Editing a nanobody against an Acinetobacter AbiTii protein

The starting design is a nanobody with no reliable predicted position on its target, an AbiTii domain-containing protein from Acinetobacter. Nobody has measured binding here; every structure and outcome is computed.

Target sequence: MSLLQEIQNDVTNSNVSVSNLLRKCKILAYKLGNEDFKTWVEYELNGYPKDKKFLPNYRILKNVYSKGHFSGSFGSGLQNADVPTFNLPKELQENLTTANFFSPIATLENLTTTTASTLSQEWGATVLALHGNNMYEGYVCMQAWKVIPTSFVIGIVDTIKTKILNFVLEIEMIDKNAGDVAINSNPIPQDKINQIFNINITGNVQNLASGNNQSTIDQKVFSDDISQTL

Starting nanobody: QVQLQESGGGLVQAGGSLRLSCAASGRTSSIYEMGWFRQAPGTEREFVAAIWRSDGSTYYADSVKGRFTISIDKAKNTVYLQMNSLKPEDTAVYYCAAKAYLSEEFSTYYWGQGTQVTVSS

Computed backbone of the complex, before any changes:
């Protein structure tokens, strides 16, 4: 069985971890001699640099909202309340309404084993110290966390599998033995591999299949669970 | 995973007392906050009380402050809710909740199955 066929079989096999799938993609990347594909596989396996500019769009969740615990005068409090962000500096608003997923894919795949419909990401203590006083009049925000649908993380994993499958099918259409050559044999012209990589790995699939609107749809579906925790 | 087992619910006269218990099992070292929520029929689930595992800091809903006391036995991974001066409006299903880390950056709530508290006038 060729390496290209093994990768195709592994994508459809629920018993194969995405990490193991990506390790076979690493072998393929070296046999193709393609630097962009090598870099993408390395970042997915080991995590992305902590700069949003390196993240692919499928690892960025927008329109995230937060819940928090507030303390007021005379022992008053708001618990598990919505955290308003519209009064904060605009750069901070963007950071607090976006979730960026830099972690290795193995870490993200492990998050998908929970039965909970949402995940929480705590705000930094410094942000609360500097900005926690202006959210509700007379209250101090003592704790806040982003609310993240578990389905978004599942969507990251599924998106990576689909991108790998599409890439490998396009490579197979050109040279079915491209994965079974010596390392650095360069069986396909690099301009062609770059084209396939840019379309299938870095390009956004039309939203009707996946992409940014998928994350928006998933977030809407699961936001009702969050409102029940008042 | 974390599993939560509640006990101590029941029927009580107004002005009476009950003590709820919730034992956590499984990956209990990842738990950083435990607490109680309640839901009466036809209403939304509401926060009751919570306790931070590390320093014992407590939080209460205004409606129960002064009447309810949350405490934790860290060695047994068990949280207690002492409910005094009970009123008919305290009638609800009480749910134990635990907030636990899944990774360095992400956490989730775990929930018990609930225990009924009924306060008769």
């Amino acid at each position: 069985m060729s390496l290209l066929q093994e990768i195709q079989n592994d994508v459809t096999n629920s018993n194969v971890s995405v990490s193991n799938l990506l390790r076979k993609c690493k072998i393929l990347a070296y046999k193709l001699g393609n630097e962009d594909f090598k870099t993408w596989v390395e970042y997915e396996l080991n995590g992305y640099p902590k700069d949003k500019k390196f993240l692919p769009n499928y690892r960025i969740l927008k329109n995230v909202y937060s819940k928090g615990h507030f303390s007021g005068s005379f022992g008053s409090g708001l618990q598990n309340a919505d955290v308003p962000t519209f009064n904060l500096p605009k750069e901070l608003q963007e950071n607090l309404t976006t979730a960026n997923f830099f972690s290795p894919i193995a870490t993200l795949e492990n998050l998908t084993t929970t039965t909970a419909s949402t995940l929480s990401q705590e705000w930094g203590a410094t942000v609360l110290a500097l900005h926690g006083n202006n959210m509700y009049e007379g209250y101090v925000c003592m704790q806040a966390w982003k609310v993240i649908p578990t389905s978004f993380v599942i969507g990251i994993v599924d998106t990576i599998k689909t991108k790998i499958l599409n890439f490998v099918l396009e490579i197979e259409m050109i040279d079915k033995n491209a994965g079974d050559v010596a390392i650095n044999s360069n069986p396909i012209p690099q301009d062609k591999i770059n084209q396939i990589f840019n379309i299938n790995i870095t390009g956004n699939v039309q939203n009707l299949a996946s992409g940014n609107n998928q994350s928006t749809i998933d977030q809407k579906v699961f936001s009702d669970d969050i409102s029940q925790t008042l | 995973q974390v599993q939560l087992q509640e006990s101590g619910g029941g029927l009580v006269q107004a002005g009476g007392s009950l003590r709820l218990s919730c034992a956590a099992s499984g990956r209990t070292s990842s738990i950083y906050e435990m607490g109680w929520f309640r839901q009466a029929p036809g209403t939304e689930r509401e926060f009751v009380a919570a306790i931070w595992r590390s320093d014992g800091s407590t939080y209460y809903a205004d409606s129960v402050k002064g009447r309810f006391t949350i405490s934790i036995d860290k060695a047994k991974n068990t949280v207690y809710l002492q409910m005094n001066s009970l009123k008919p409006e305290d009638t609800a299903v009480y749910y134990c909740a635990a907030k636990a880390y899944l990774s360095e950056e992400f956490s989730t709530y775990y929930w018990g199955q609930g225990t009924q508290v009924t306060v008769s006038s």

Residues are numbered sequentially along each chain, not by an antibody scheme. Each round edits the template, meaning the best nanobody so far.

1. Q: Binder Y59, in CDR2, has no settled partner yet. Would Y59->L count as an affinity-maturing edit? A: Yes, predicted affinity rises greatly. The nanobody now takes a definite position, with L59 resting against target H69 and Q79. A compact, nonpolar leucine probably fits these strand residues better than a long tyrosine. This variant becomes the template.

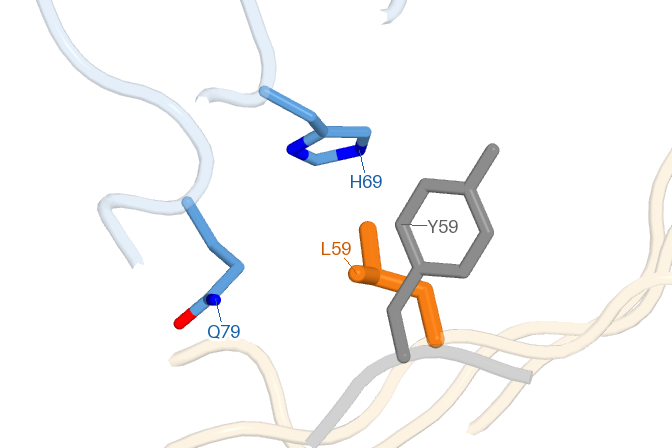
Y59->L beside target H69 and Q79, with the old side chain gray, the new one orange and target residues blue. In every panel, a dashed line is a polar contact in that particular model; the text follows the consensus of the predictions, so the two can differ.

2. Q: In CDR3, binder S107 makes a backbone-to-backbone hydrogen bond with target S120. Is it true, as my colleague thinks, that S107->Q binds more poorly than the template? A: Yes, predicted binding is far weaker, and no dependable complex forms. Glutamine offers the same backbone, so the likely problem is room for its longer side chain.

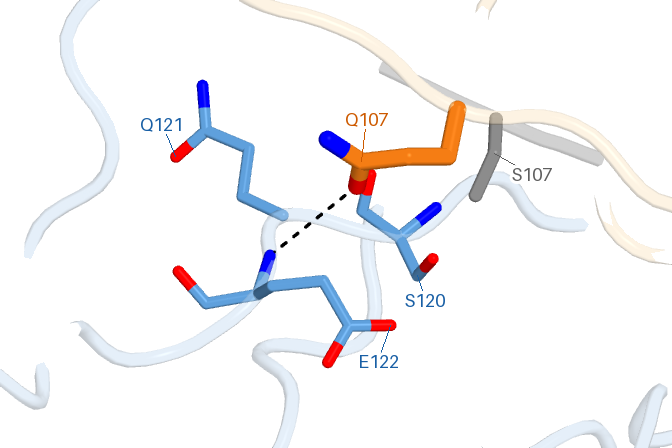
S107->Q with target S120, Q121 and E122.

3. Q: Binder E33, in CDR1, hydrogen-bonds to target Q143 but lies near the like charge of target E122. In CDR3, L102 leans on target L111 and T114, while Y109 grazes target A116 and W145. Would E33->H, L102->V and Y109->F together be worth keeping? A: No, modelled binding declines sharply. H33 only brushes target Q143, V102 reaches just target L111, and F109 skims target A116. Lost bonding and packing may outweigh relief of the repulsion, though no single edit can be blamed.

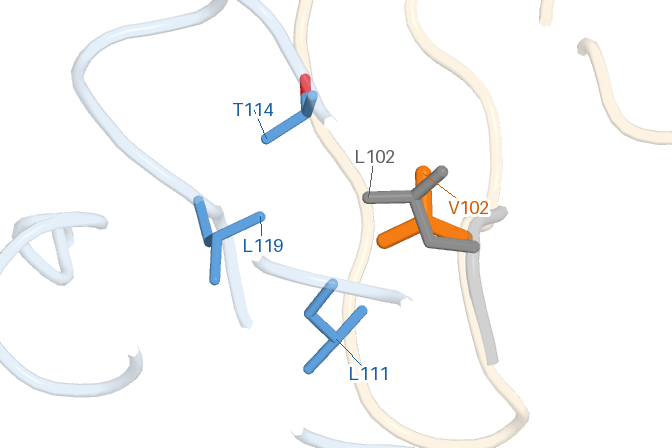
L102->V with target L111, T114 and L119.

4. Q: Binder E105, in CDR3, lightly touches target K50, N100, S120 and Q121. Which direction does binding move with E105->D? A: Downward, in the prediction. D105 keeps these faint contacts except the one with target N100. The shorter acid may reach less well toward the positive target K50, but the contacts explain little.

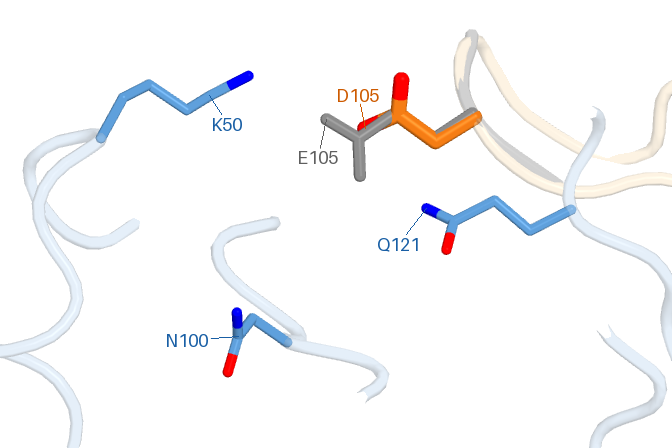
E105->D with target K50, N100 and Q121.

5. Q: In CDR1, binder Y32 lies against target E122 and hydrogen-bonds to it, while E33 sits near that acid and bonds to target Q143. A97, in CDR3, has no lasting contact. Would Y32->F, E33->G and A97->L together mature affinity? A: Yes, computed affinity improves. F32 loses the hydrogen bond and G33 only grazes target L230, but L97 settles against that leucine, and binder framework residue F37 gains target Q228, T229 and L230. Removing repulsion and adding nonpolar packing are plausible reasons, though their shares cannot be separated. All three edits enter the template.

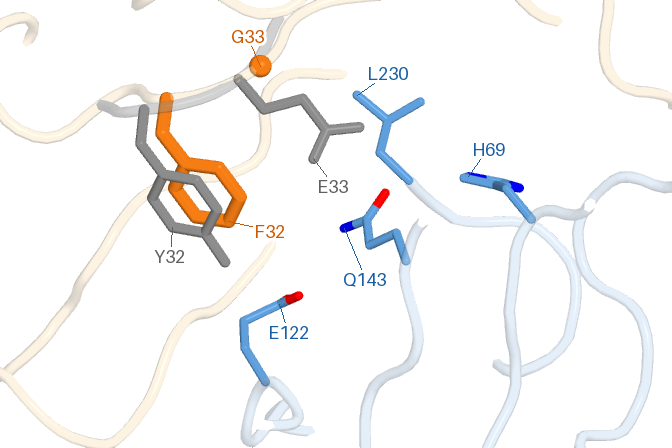
Y32->F and E33->G with target H69, E122, Q143 and L230.

6. Q: Binder A50, in CDR2, just brushes target L230. My colleague expects A50->L to bind more poorly; do you agree? A: Yes, the prediction is weaker binding. L50 meets target H69 and binder W52 gains target M142 and Q143. However, binder F37 loses its packing and binder K99 its hydrogen bond with target L230, and binder L59 trades target Q79 for S71. The added bulk seems to disturb its neighbours.

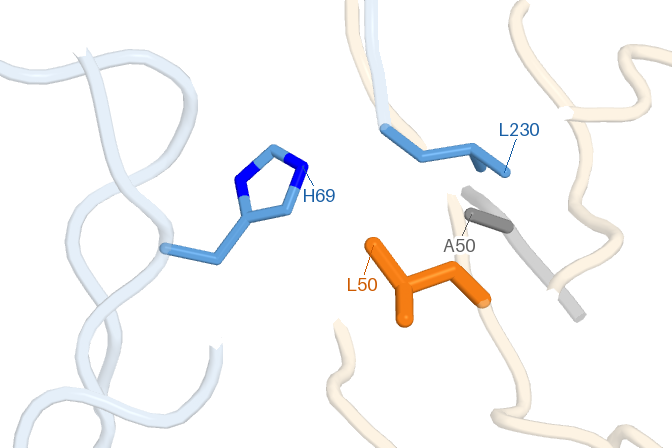
A50->L with target H69 and L230.

7. Q: Binder S107 still pairs its backbone with that of target S120. If S107->Y were adopted, would it be worth keeping? A: No, predicted binding falls steeply, and the nanobody has no clear placement. Glutamine and tyrosine differ chemically but both exceed serine in size, suggesting that this close backbone pairing needs a small residue.

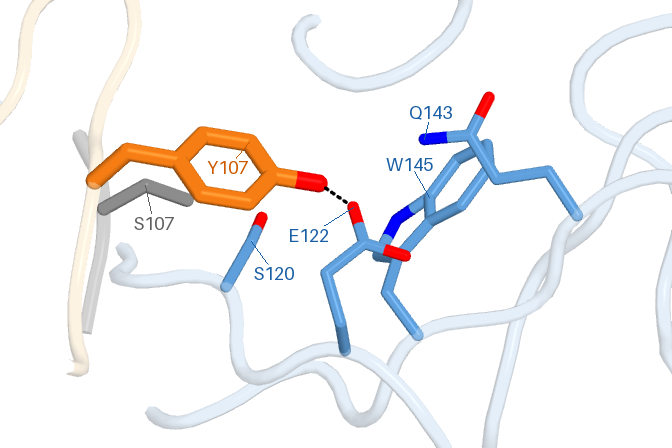
S107->Y with target S120, E122, Q143 and W145.

8. Q: In CDR3, binder L97 touches target L230, L102 touches target L111, and F106 nestles among target F101, L111, Q121 and I148. Which way does binding move with L97->Y, L102->F and F106->H? A: Far downward, as modelled, leaving no trustworthy arrangement to inspect. Larger rings may crowd the leucine sites, and polar histidine may suit the mostly oily pocket poorly, but these effects are entangled.

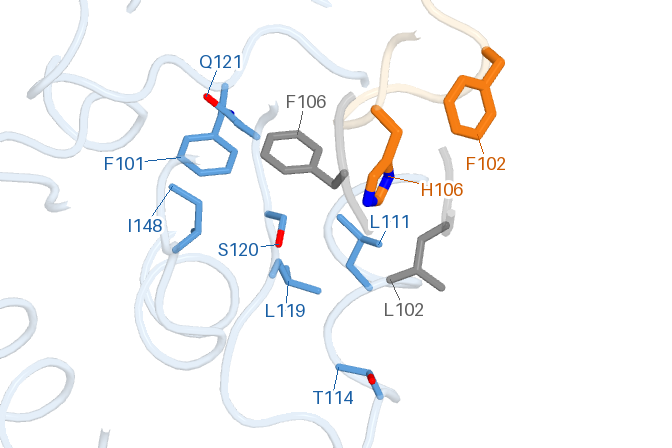
F106->H and L102->F with target F101, L111, T114, Q121 and I148.

9. Q: In CDR3, binder K99 forms a salt bridge with target E122 and hydrogen-bonds to target S120 and the backbone of target L230. Binder E105 now pairs with target K50, and binder T108 hydrogen-bonds to target T114. Would K99->E, E105->T and T108->I be affinity-maturing? A: No, they severely erode predicted affinity, and the docking becomes uncertain. Any could contribute: the first sets acid against acid, the second removes a paired charge, and the third removes a hydroxyl.

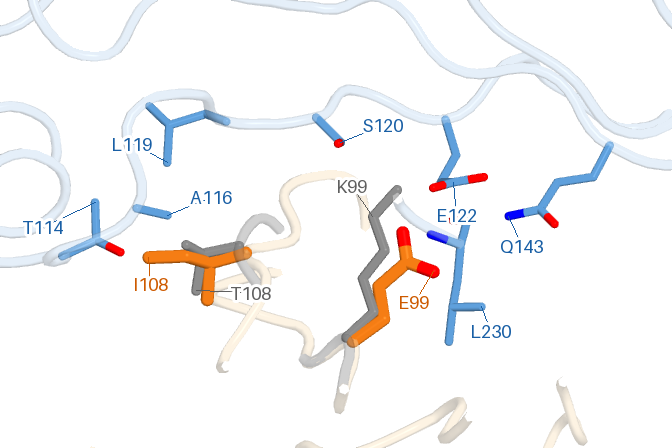
K99->E and T108->I, laid onto the template's pose, with target T114, S120, E122 and L230.

10. Q: Binder L97 rests on target L230. Does L97->M bind more poorly, as my colleague suspects? A: Yes, computed binding weakens. M97 holds no steady contact, the nanobody shifts, and binder F37 leaves target Q228 through L230, although binder W52 gains target M142 and Q143. Both side chains are nonpolar, so leucine's branched shape probably matters.

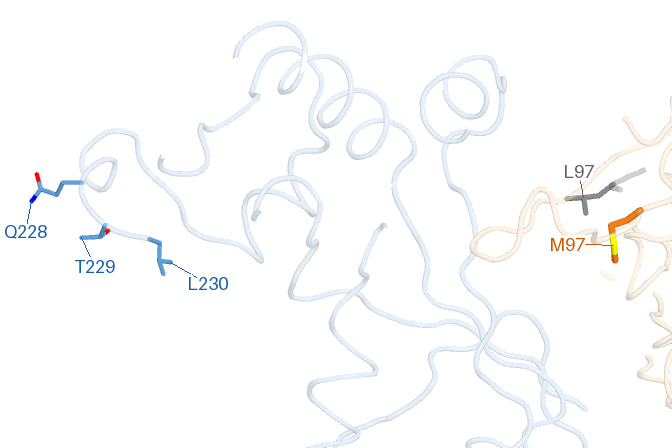
L97->M with target Q228, T229 and L230.

11. Q: Binder K99 links target S120, E122 and L230. Would K99->W be worth adopting for binding? A: No, expected binding declines greatly, and no convincing complex emerges. Tryptophan is bulky and uncharged, so it presumably cannot replace a slender lysine whose tip supplies both a salt bridge and hydrogen bonds.

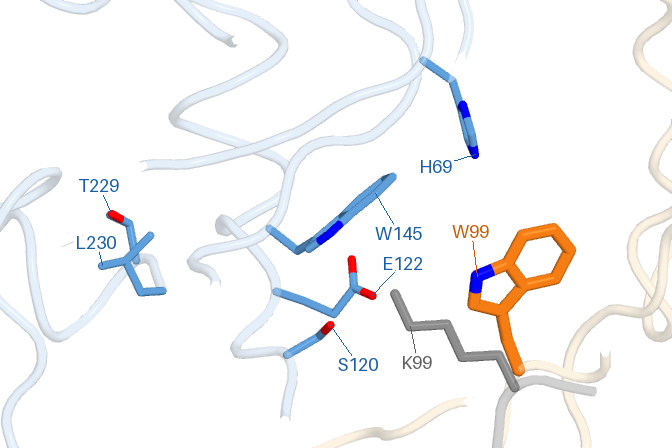
K99->W with target S120, E122, W145 and L230.

12. Q: Binder L59 lies on target H69 and Q79, binder L97 on target L230, and binder F106 in the pocket around target F101 and L111. Where does binding go with L59->H, L97->F and F106->W? A: Sharply downward, by prediction. H59 hydrogen-bonds to target S71 and W106 adds target L119 and S120, but the nanobody moves, F97 has no stable partner, and binder F37 loses target Q228 through L230. The new contacts apparently cannot make up for that loop; which edit is responsible remains unclear.

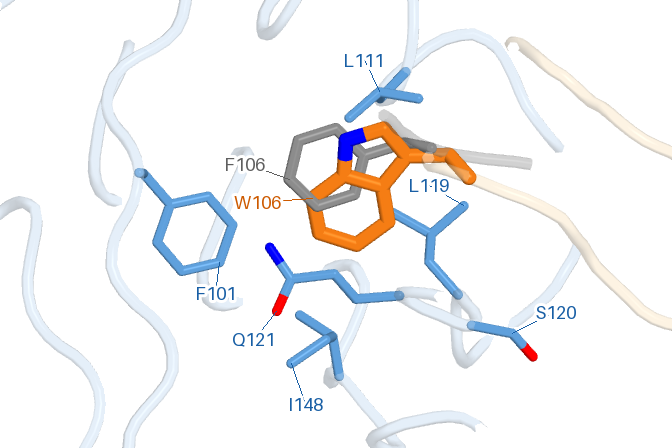
F106->W with target F101, L111, L119, S120, Q121 and I148.

13. Q: Binder F106 sits among target F101, L111, Q121 and I148. Would F106->V alone mature affinity? A: No, it erodes modelled affinity. V106 keeps target F101 and L111 and adds L119, but loses Q121 and I148. Elsewhere, binder E104 gains a salt bridge with target K50, while binder T108 loses its bond to target T114. Valine is probably too small to span the pocket.

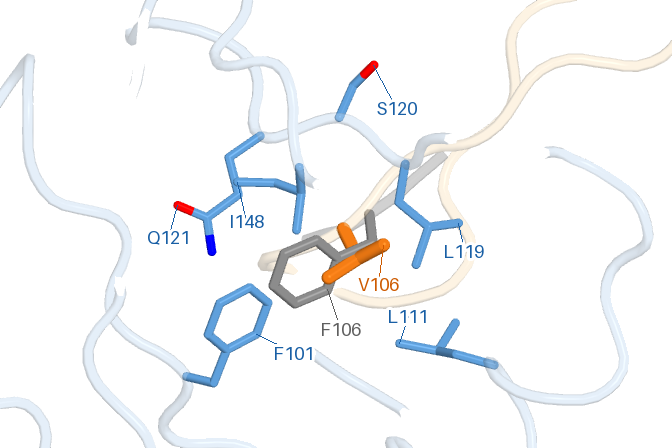
F106->V with target F101, L111, L119, Q121 and I148.

14. Q: Binder T108 hydrogen-bonds to target T114. My colleague thinks T108->V binds more poorly; what is your opinion? A: The prediction sides with your colleague, by a wide margin. V108 lies against target L119 instead, the nanobody shifts, and binder F37 and K99 lose interactions with target L230. Valine nearly matches threonine in shape, which points to the missing hydroxyl as the cause.

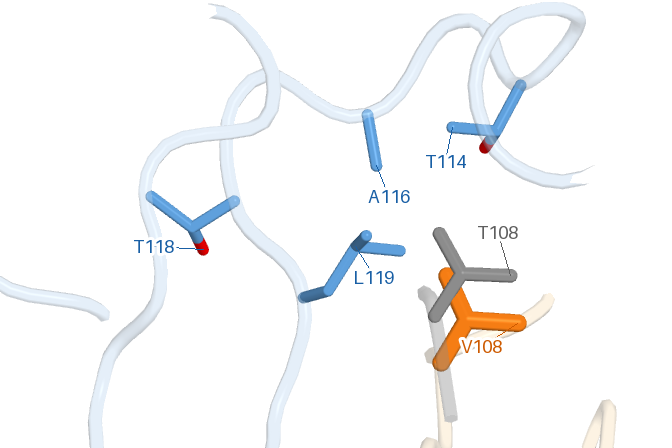
T108->V with target T114, A116, T118 and L119.

15. Q: Binder K99 pairs its charge with target E122 while bonding to target S120 and L230. If we adopted K99->H, would it be worth keeping? A: No, computed binding drops heavily, and the nanobody finds no definite seat. Histidine can form hydrogen bonds, but it is shorter and mostly neutral, so reach and positive charge both seem important.

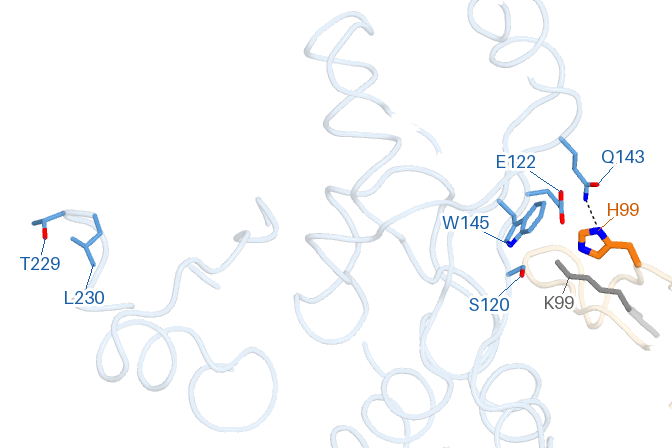
K99->H with target S120, E122, T229 and L230.

16. Q: Binder S30, in CDR1, has no regular partner, binder L59 touches target H69 and Q79, and binder K99 holds target S120, E122 and L230. Which direction does binding move with S30->G, L59->Y and K99->W? A: Far downward in the prediction, with no reliable complex. K99->W does this alone in round 11, and L59->Y undoes round 1, so either might suffice. We learn nothing separate about S30->G.

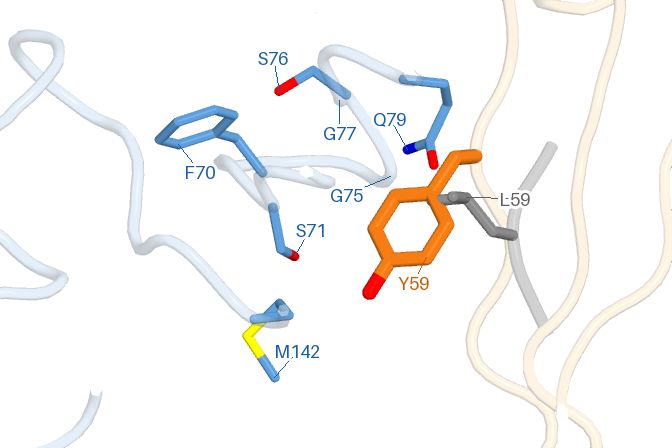
L59->Y with target S71, S76, G77 and Q79.

17. Q: Binder F32 makes only glancing contact with target E122. Would F32->Y be an affinity-maturing edit? A: Yes, predicted affinity improves. Y32 hydrogen-bonds to target E122 again, and binder K99 gains a bond to target T229, while binder W52 loses contact with target Q143. The restored hydroxyl is the likely reason, suggesting that round 5 succeeds despite Y32->F. This edit is kept.

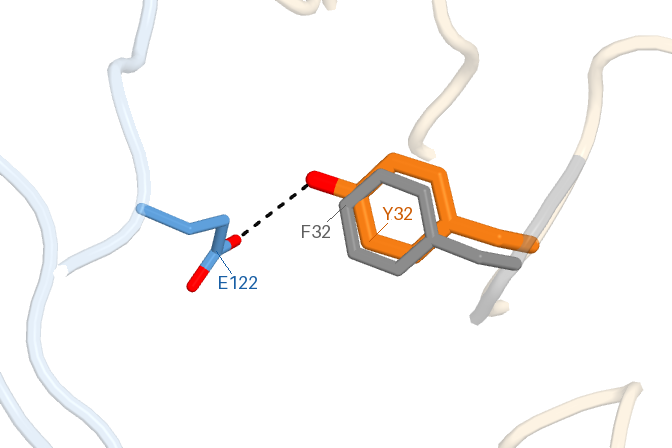
F32->Y with target E122.

The template from round 17 is the best design overall. It differs from the start by E33->G, Y59->L and A97->L, and is predicted to bind far better, through a confidently modelled interface.

Final nanobody: QVQLQESGGGLVQAGGSLRLSCAASGRTSSIYGMGWFRQAPGTEREFVAAIWRSDGSTLYADSVKGRFTISIDKAKNTVYLQMNSLKPEDTAVYYCLAKAYLSEEFSTYYWGQGTQVTVSS

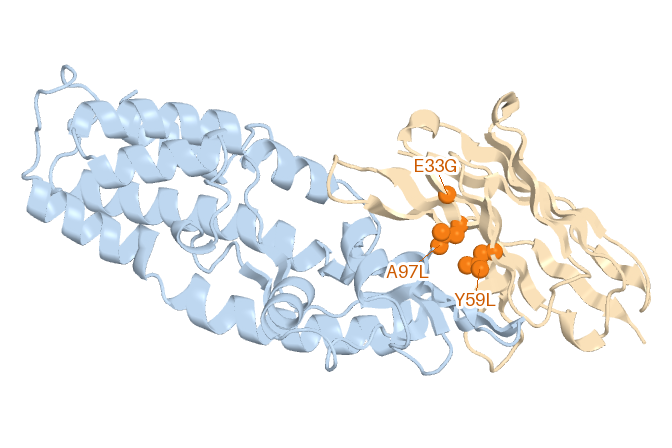
The final complex, with the target pale blue, the binder pale orange and side chains that differ from the start as orange spheres.

So what does this target want from a binder? In CDR3, the predictions favor lysine at 99 for target E122 and its neighbours, phenylalanine at 106 for the pocket of target F101, L111 and I148, a small serine at 107 for backbone pairing with target S120, and threonine at 108 to bond with target T114. Binder L102 and Y109 add contacts, though neither is tested alone, and glutamate does better than aspartate at 105.

Around that core, they favor leucine at binder 59 against target H69 and Q79, tyrosine at 32 to bond with target E122, and a small residue at 50. Leucine at 97 joins binder F37 in holding the target's Q228 to L230 loop. Glycine at 33 avoids a like charge near target E122, although its benefit is never isolated.

The predictions argue against adding bulk at binder 50 or 107, shrinking 106, replacing the lysine at 99, or removing the hydroxyl at 32 or 108. They also disfavor new contacts that come at the cost of the grip on target L230.